Student: How does a binder grip a surface where small alanines and larger hydrophobic side chains lie among lysine, glutamine and threonine? It has to cover the greasy parts while giving the polar groups partners or water. The target is methylated-DNA--[protein]-cysteine S-methyltransferase from Marinobacter.

Target sequence: MSSSQVAEHITWQSAQCYLGQVLVACSDTGVCALLTGQTLPPLMERLRSRFPRAQLCQAESACPSWLGKVKAHLTDGRSAEPLALDLRGTKFQQQVWQALQSIPSGEVISYAELARRAGCPKAVRAAASACGANPVAVLVPCHRVLRSNGDLGGYNGGVAIKKALLAHEQTLSAR

Starting minibinder, 71 residues: SLSSLSSLSEEEKFPLLLPFGDYSLDYMAVMRRLRRRLRESGGRDEELKREMRERREEYERVRARVIRAVA

Structure prediction before any mutation:
Amino acid sequence: MSSSQVAEHITWQSAQCYLGQVLVACSDTGVCALLTGQTLPPLMERLRSRFPRAQLCQAESACPSWLGKVKAHLTDGRSAEPLALDLRGTKFQQQVWQALQSIPSGEVISYAELARRAGCPKAVRAAASACGANPVAVLVPCHRVLRSNGDLGGYNGGVAIKKALLAHEQTLSAR
Amino acid sequence: SLSSLSSLSEEEKFPLLLPFGDYSLDYMAVMRRLRRRLRESGGRDEELKREMRERREEYERVRARVIRAVA
């Protein structure tokens, strides 16, 4: 390969929040991963798996500005400035993730409605699969999608995290 | 007491949110059903409107308690 063989640098940092550990990673473009879980080591494994050829560098600051913005979003749900995102996926995945971003905090929709908003109304199962592939949890709000009967379905990190996110957003909505 | 709950660490808030999560999901499902019934009545069923208002008021009282507990 030519001069473009320089490994990409991706900067990460983690913090505690009400969901447990949150791990945030940024490229030069923006937030490219947001993962939640009980402990850090499994989250780091998931990050390496997603960016196998990148150099993963821990931020020197314990709370870089983008991590502070993520924490504020988790707490308030109403960040004044949107974080730049670097969403890497297929064209279909990006259509689904874009449609997810239109769902306001405190609201939920069905997977069928999500598929419709993504421009692919018959692709309901594929839309659900794209939710599972979401690299930037919370900020791309796949937790706001339920089965049509109201069941939670699945969630990366477990349905308990999805339930807690929805509950917390209810404490913020309309205020 | 509830006032001592407001000093909880972030990690300690998660288990308090789970029961409210279940309650919220049930509430949203009931309200979606009632809204559908109201639309089917042409928006004119005053007893449905009263039931929806009463359920919303009860939900807001529970929500207020949860907000105090996790704030």

Tutor: Every structure and binding outcome here is computed, not measured. The binder's first helix lies against the target's Y18 loop and the helix spanning A160 to T171. Its second helix meets target Q170 and T171.

Student: In the first helix, binder L18 rests on target A160 and K163. What does L to V at position 18 do?

Tutor: Computed binding goes up, and this variant becomes the baseline. Valine keeps both contacts, while binder K13 gains one with target Y18. The shorter side chain may let the helix settle more comfortably.

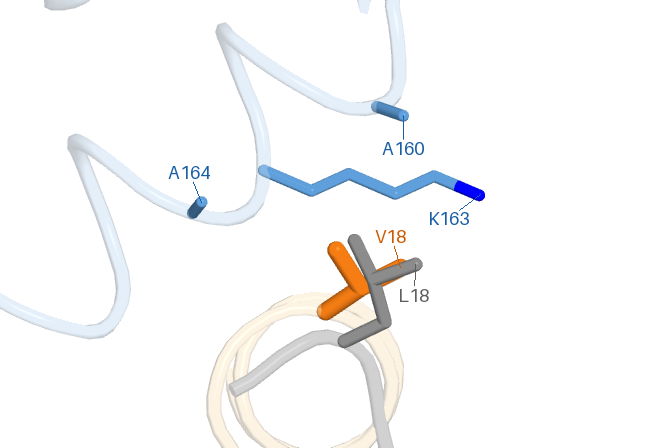
L to V at position 18, with the old side chain gray, the new one orange, and target A160, K163 and A164 blue. In every panel, a dashed line is a polar contact in that particular model; the description keeps to bonds found in a majority of the models.

Student: Binder F14 sits among target Y18, L19, A160, I161 and A164. What about F to L at position 14?

Tutor: That is a poorer predicted binder, so F14 stays. Leucine only grazes target Y18, A160 and A164, probably because it cannot cover this hydrophobic patch as a broad ring does.

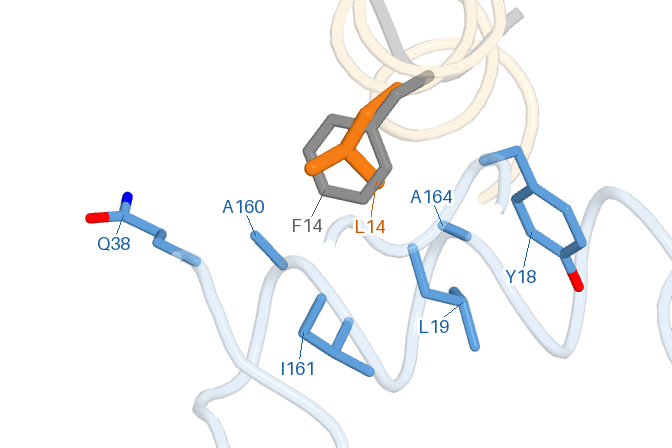
F to L at position 14, among target Y18, L19, A160, I161 and A164.

Student: Take E to R at position 10 with V to H at position 70. Binder E10 touches target C17 and Y18, and V70 touches target T171.

Tutor: The pair is predicted to diminish binding sharply and is dropped. No reliable bound arrangement emerges, so contacts cannot tell us whether the charge reversal or the more polar histidine is responsible.

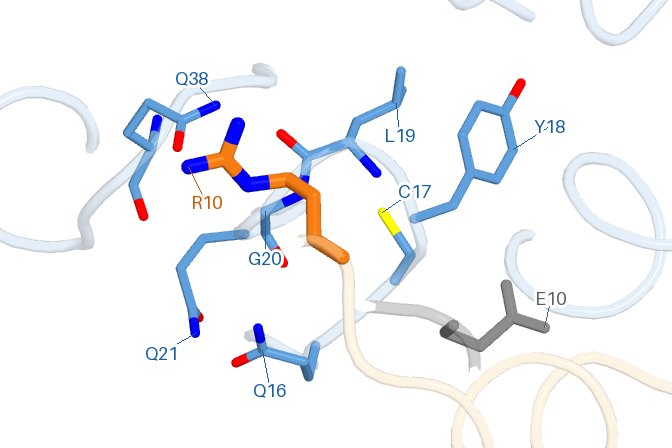
E to R at position 10, overlaid on the baseline pose near target Q16, C17 and Y18.

Student: Binder G21 just brushes target K163 and A167. How does G to P at position 21 fare?

Tutor: Computed binding goes down steeply, and glycine stays. The binder docks differently, with proline against target L19, A160 and I161. Proline lacks the backbone NH used in helical hydrogen bonds, so it may distort the first helix.

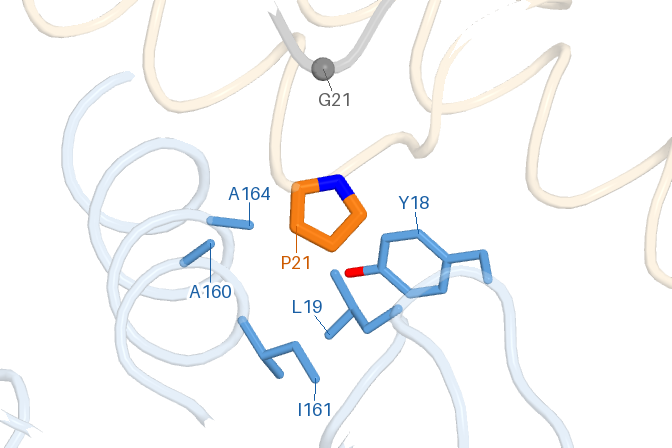
G to P at position 21, with the baseline overlaid on the variant's pose near target L19, A160 and I161.

Student: In the second helix, binder R65 has no consistent target contact and I67 leans on target T171. What follows from R to V at position 65 with I to R at position 67?

Tutor: This is expected to be a stronger binder, and both replacements enter the baseline. R67 still meets target T171, while binder V66 gains packing on T171 and binder R63 on target Q170. Arginine may suit this polar edge by packing with its stem and leaving its charge in water, but neither replacement is tested alone.

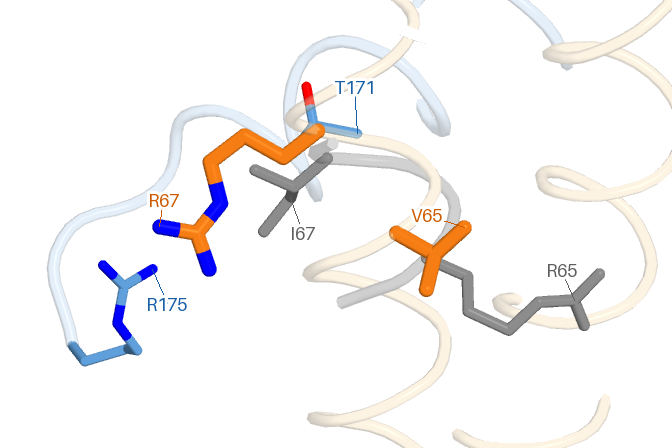
I to R at position 67 and R to V at position 65, with target T171 and R175.

Student: And F to I at position 14 with R to S at position 67? Here F14 contacts target L19, A160, I161 and A164, and R67 contacts target T171.

Tutor: It is a much poorer predicted binder, leaving the baseline unchanged. I14 reaches only target Y18, while S67 touches target T171 and hydrogen-bonds to its backbone. Lost hydrophobic packing is a plausible cause, as with leucine at 14, though serine may contribute.

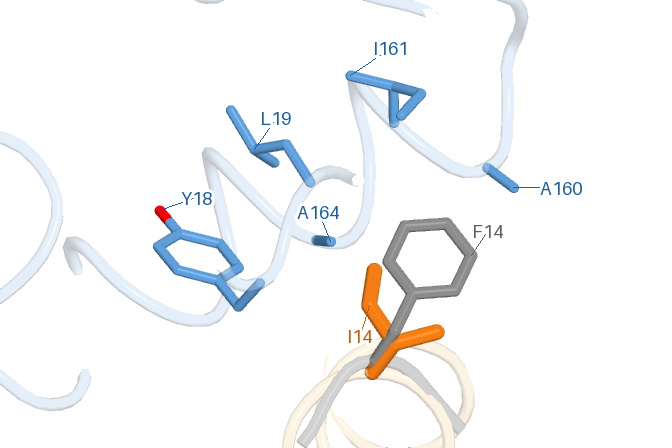
F to I at position 14, with target Y18, L19, A160, I161 and A164.

Student: What about G to A at position 21, where glycine skims target K163 and A167?

Tutor: That is expected to reduce affinity greatly and is not kept. Alanine presses on target K163, while binder L25 loses its packing on target L146, and binder R63 its packing on target Q170. In this sequence, the added methyl may nudge the binder out of place.

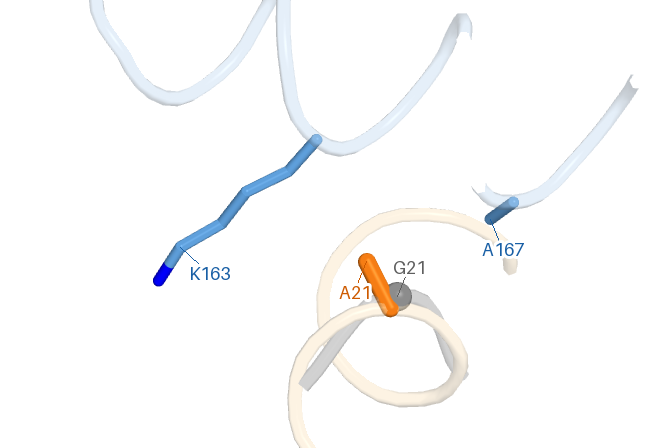
G to A at position 21, beside target K163 and A167.

Student: Suppose that same replacement comes with E to N at position 10. E10 lies against target Y18 and hydrogen-bonds to its backbone.

Tutor: Computed binding falls far below the baseline, which stands. The binder's placement is too uncertain for contacts to explain why.

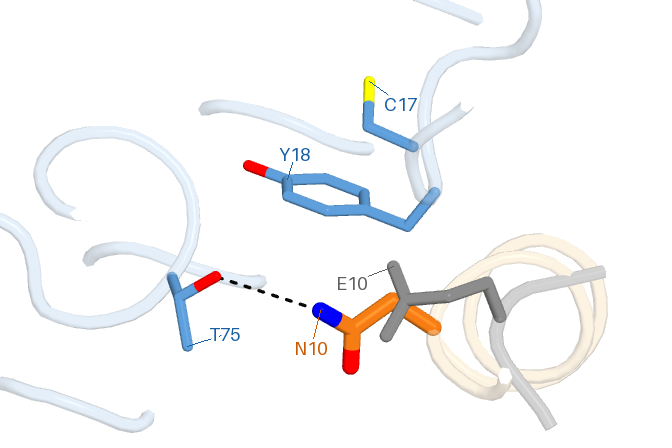
E to N at position 10, with target C17, Y18 and T75.

Student: And E to N at position 10 alone, starting from those same contacts with target Y18?

Tutor: Predicted binding is about the same, and E10 stays. Asparagine keeps the backbone hydrogen bond and touches target C17 and Y18, while binder R63 gains a hydrogen bond to the backbone of target S173. A negative charge therefore seems unnecessary at position 10.

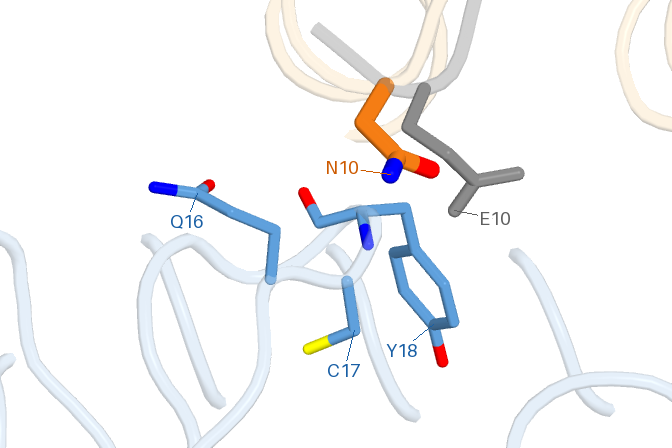
E to N at position 10, beside target Q16, C17 and Y18.

Student: What if G to A at position 21 is paired with E to K at position 60? G21 lightly touches target K163 and A167, and E60 has no lasting target partner.

Tutor: Computed binding is essentially level, and neither replacement is adopted. A21 again meets target K163, and K60 grazes target R175. Binder M28 gains contact with target Q170, and R67 hydrogen-bonds to the backbone of target S173. Binder R63 trades its backbone hydrogen bond with target Q170 for packing on T171. These adjustments may offset alanine's cost, which evidently depends on context.

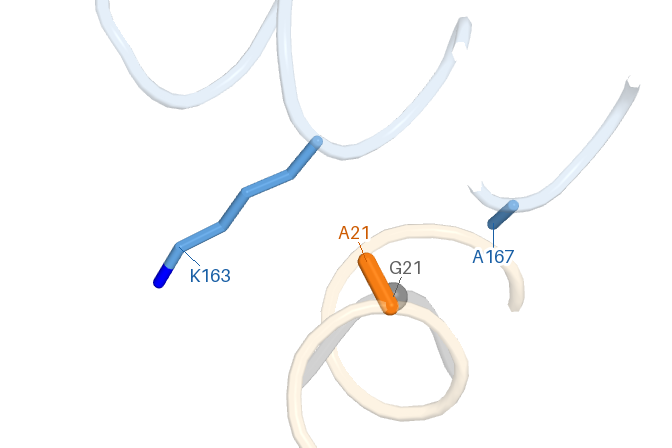
G to A at position 21, with target K163 and A167.

Student: Consider F to W at position 14 with R to L at position 32. F14 fills the patch around target L19 and I161, while R32 hardly reaches target N149 and G150.

Tutor: This variant is expected to be a far weaker binder and is set aside. The binder shifts, putting W14 on target A167 and L32 on target V108, I109 and L146. Binder L25, M28 and A29 gain contacts, but E10, K13 and L17 lose interactions with target Y18. Tryptophan may be too bulky, or leucine may draw the helix toward another patch.

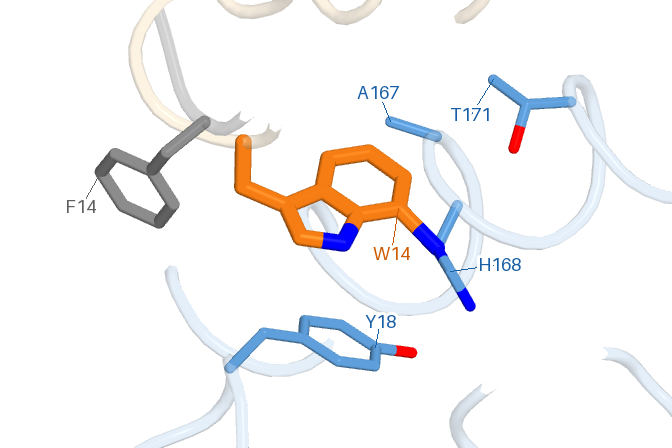
F to W at position 14, with the baseline overlaid on the variant's pose near target Y18, A167, H168 and T171.

Student: Binder V18 touches target A160, and R67 touches target T171. What of V to I at position 18 with R to L at position 67?

Tutor: Together they are predicted to diminish binding severely, so both are left behind. With no dependable pose, the contacts offer no explanation.

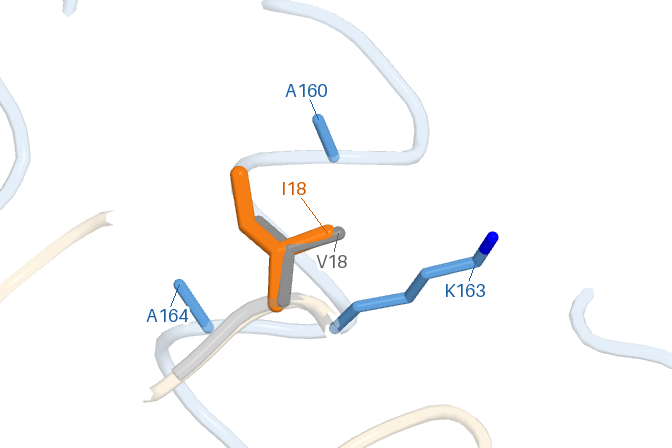
V to I at position 18, overlaid on the baseline pose near target A160, K163 and A164.

Student: How about L to I at position 17 with R to Y at position 63? L17 nestles against target Y18, A164, A167 and H168, while R63 lies on target Q170 and hydrogen-bonds to its backbone.

Tutor: Computed binding drops a long way, and the baseline holds. No trustworthy pose is found. Branching near the backbone at 17 or losing arginine's hydrogen bond could matter, but both are conjecture.

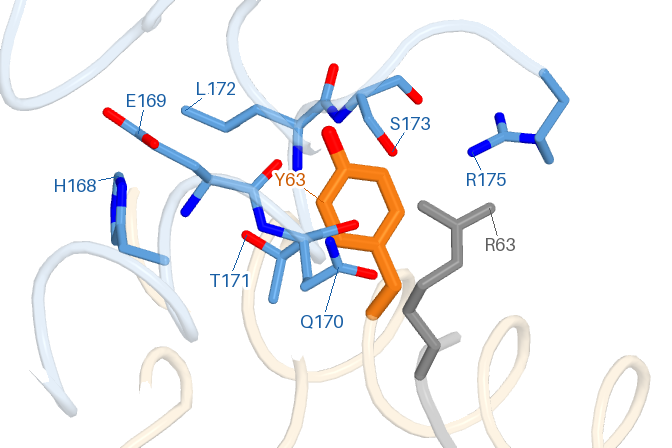
R to Y at position 63, overlaid on the baseline pose near target Q170, T171 and S173.

Student: What happens with F to L at position 14 plus L to F at position 25? F14 covers target L19, A160, I161 and A164, and L25 meets target L146 and L152.

Tutor: The result is a far poorer predicted binder, which is discarded. It cannot be placed with confidence. Leucine at 14 is already unfavorable alone in an earlier baseline, and phenylalanine at 25 may add to that cost.

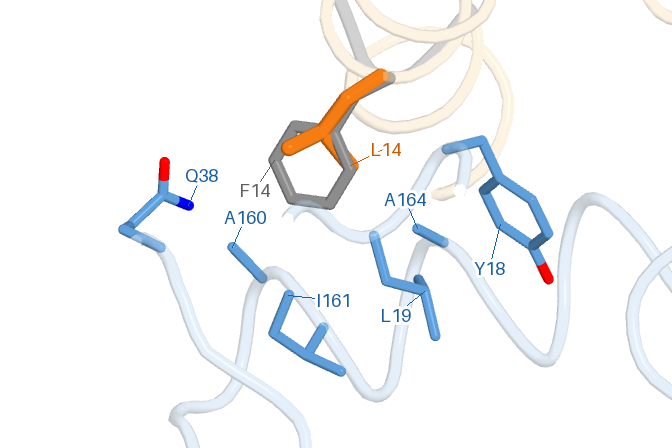
F to L at position 14, with target Y18, L19, Q38, A160, I161 and A164.

Student: Binder S24 grazes target Q170, and binder E47 makes no stable target contact. What about S to V at position 24 with E to G at position 47?

Tutor: The pair is expected to enhance affinity and joins the baseline. V24 now packs against target Q170, while G47 still has no steady partner. Valine may cover the carbon portion of the glutamine better than serine does, although its effect cannot be separated from glycine's.

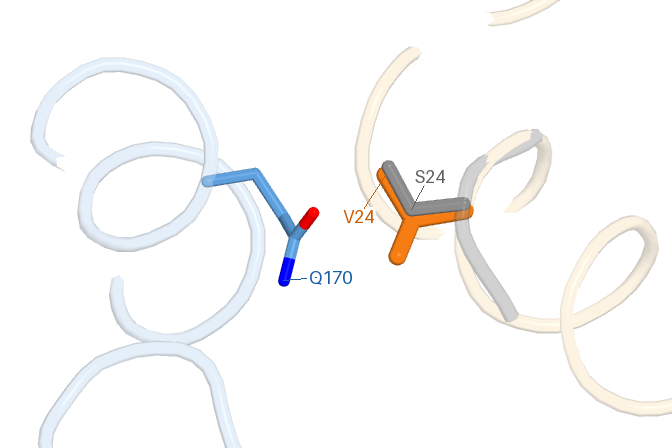
S to V at position 24, beside target Q170.

Student: Take V to L at position 18 with D to N at position 22. V18 rests on target A160, and D22 forms a salt bridge with target K163.

Tutor: That is expected to be a weaker binder, so V18 and D22 remain. Binder L18 touches target A160 and K163, and N22 holds that lysine by a hydrogen bond in place of the salt bridge. Binder F14 loses target I161, and L25 loses target L146. Both the missing charge and the extra bulk could contribute.

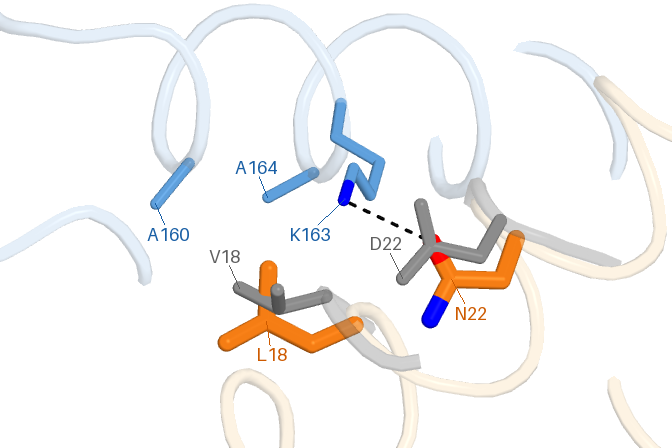
V to L at position 18 and D to N at position 22, with target A160, K163 and A164.

Student: And L to F at position 25 alone, where leucine sits against target L146 and L152?

Tutor: Computed binding goes down markedly, and leucine stays. Phenylalanine keeps both partners and adds target L166, while binder E10 gains target C17 and V70 gains target H168. The contacts do not explain the loss, though the rigid ring may fit with some strain.

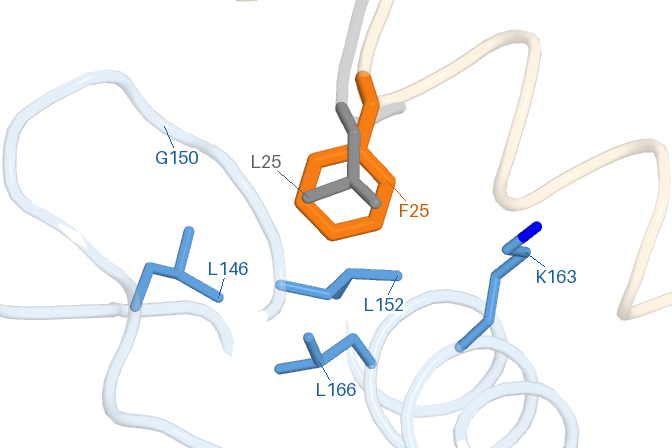
L to F at position 25, among target L146, L152 and L166.

Student: Which design comes out best overall?

Tutor: The one carrying L to V at position 18, S to V at position 24, E to G at position 47, R to V at position 65 and I to R at position 67. It is a far better predicted binder than the start, with a confidently modelled interface.

Final sequence: SLSSLSSLSEEEKFPLLVPFGDYVLDYMAVMRRLRRRLRESGGRDEGLKREMRERREEYERVRAVVRRAVA

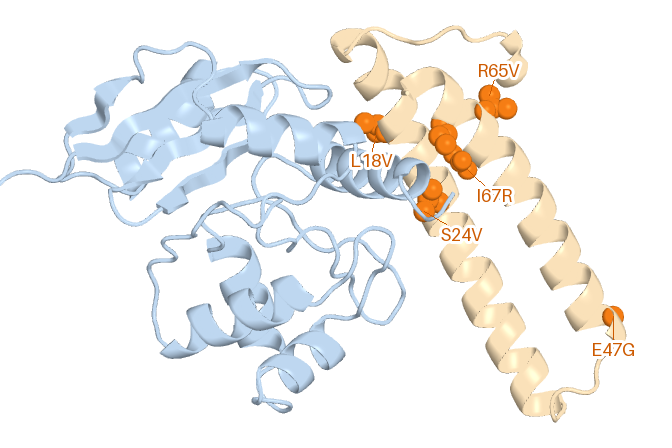
The final complex, with the target pale blue, the binder pale orange and side chains that differ from the start as orange spheres.

Student: So what does this target want from a binder?

Tutor: The predictions favor a closely sized hydrophobic face on the first helix. Binder F14 spans the patch around target L19, I161 and A164, with L17 beside it on target Y18 and A167. A compact valine at 18 suits target A160, and leucine at 25 suits target L146 and L152.

Around that face, they favor binder D22 opposite target K163, and glutamate or asparagine at 10 to hydrogen-bond with the backbone of target Y18. Binder V24, Y59 and R63 engage target Q170, while R67 and V70 cover target T171. Apart from position 10, these outer preferences rest on paired replacements or on contacts alone.

The predictions argue against trading the ring at 14 for an aliphatic side chain, or placing phenylalanine at 25 or proline at 21. Glycine is the safest choice at 21, since alanine is tolerated only alongside K60. Overall, they favor side chains that fit the existing pose over those that merely add contacts.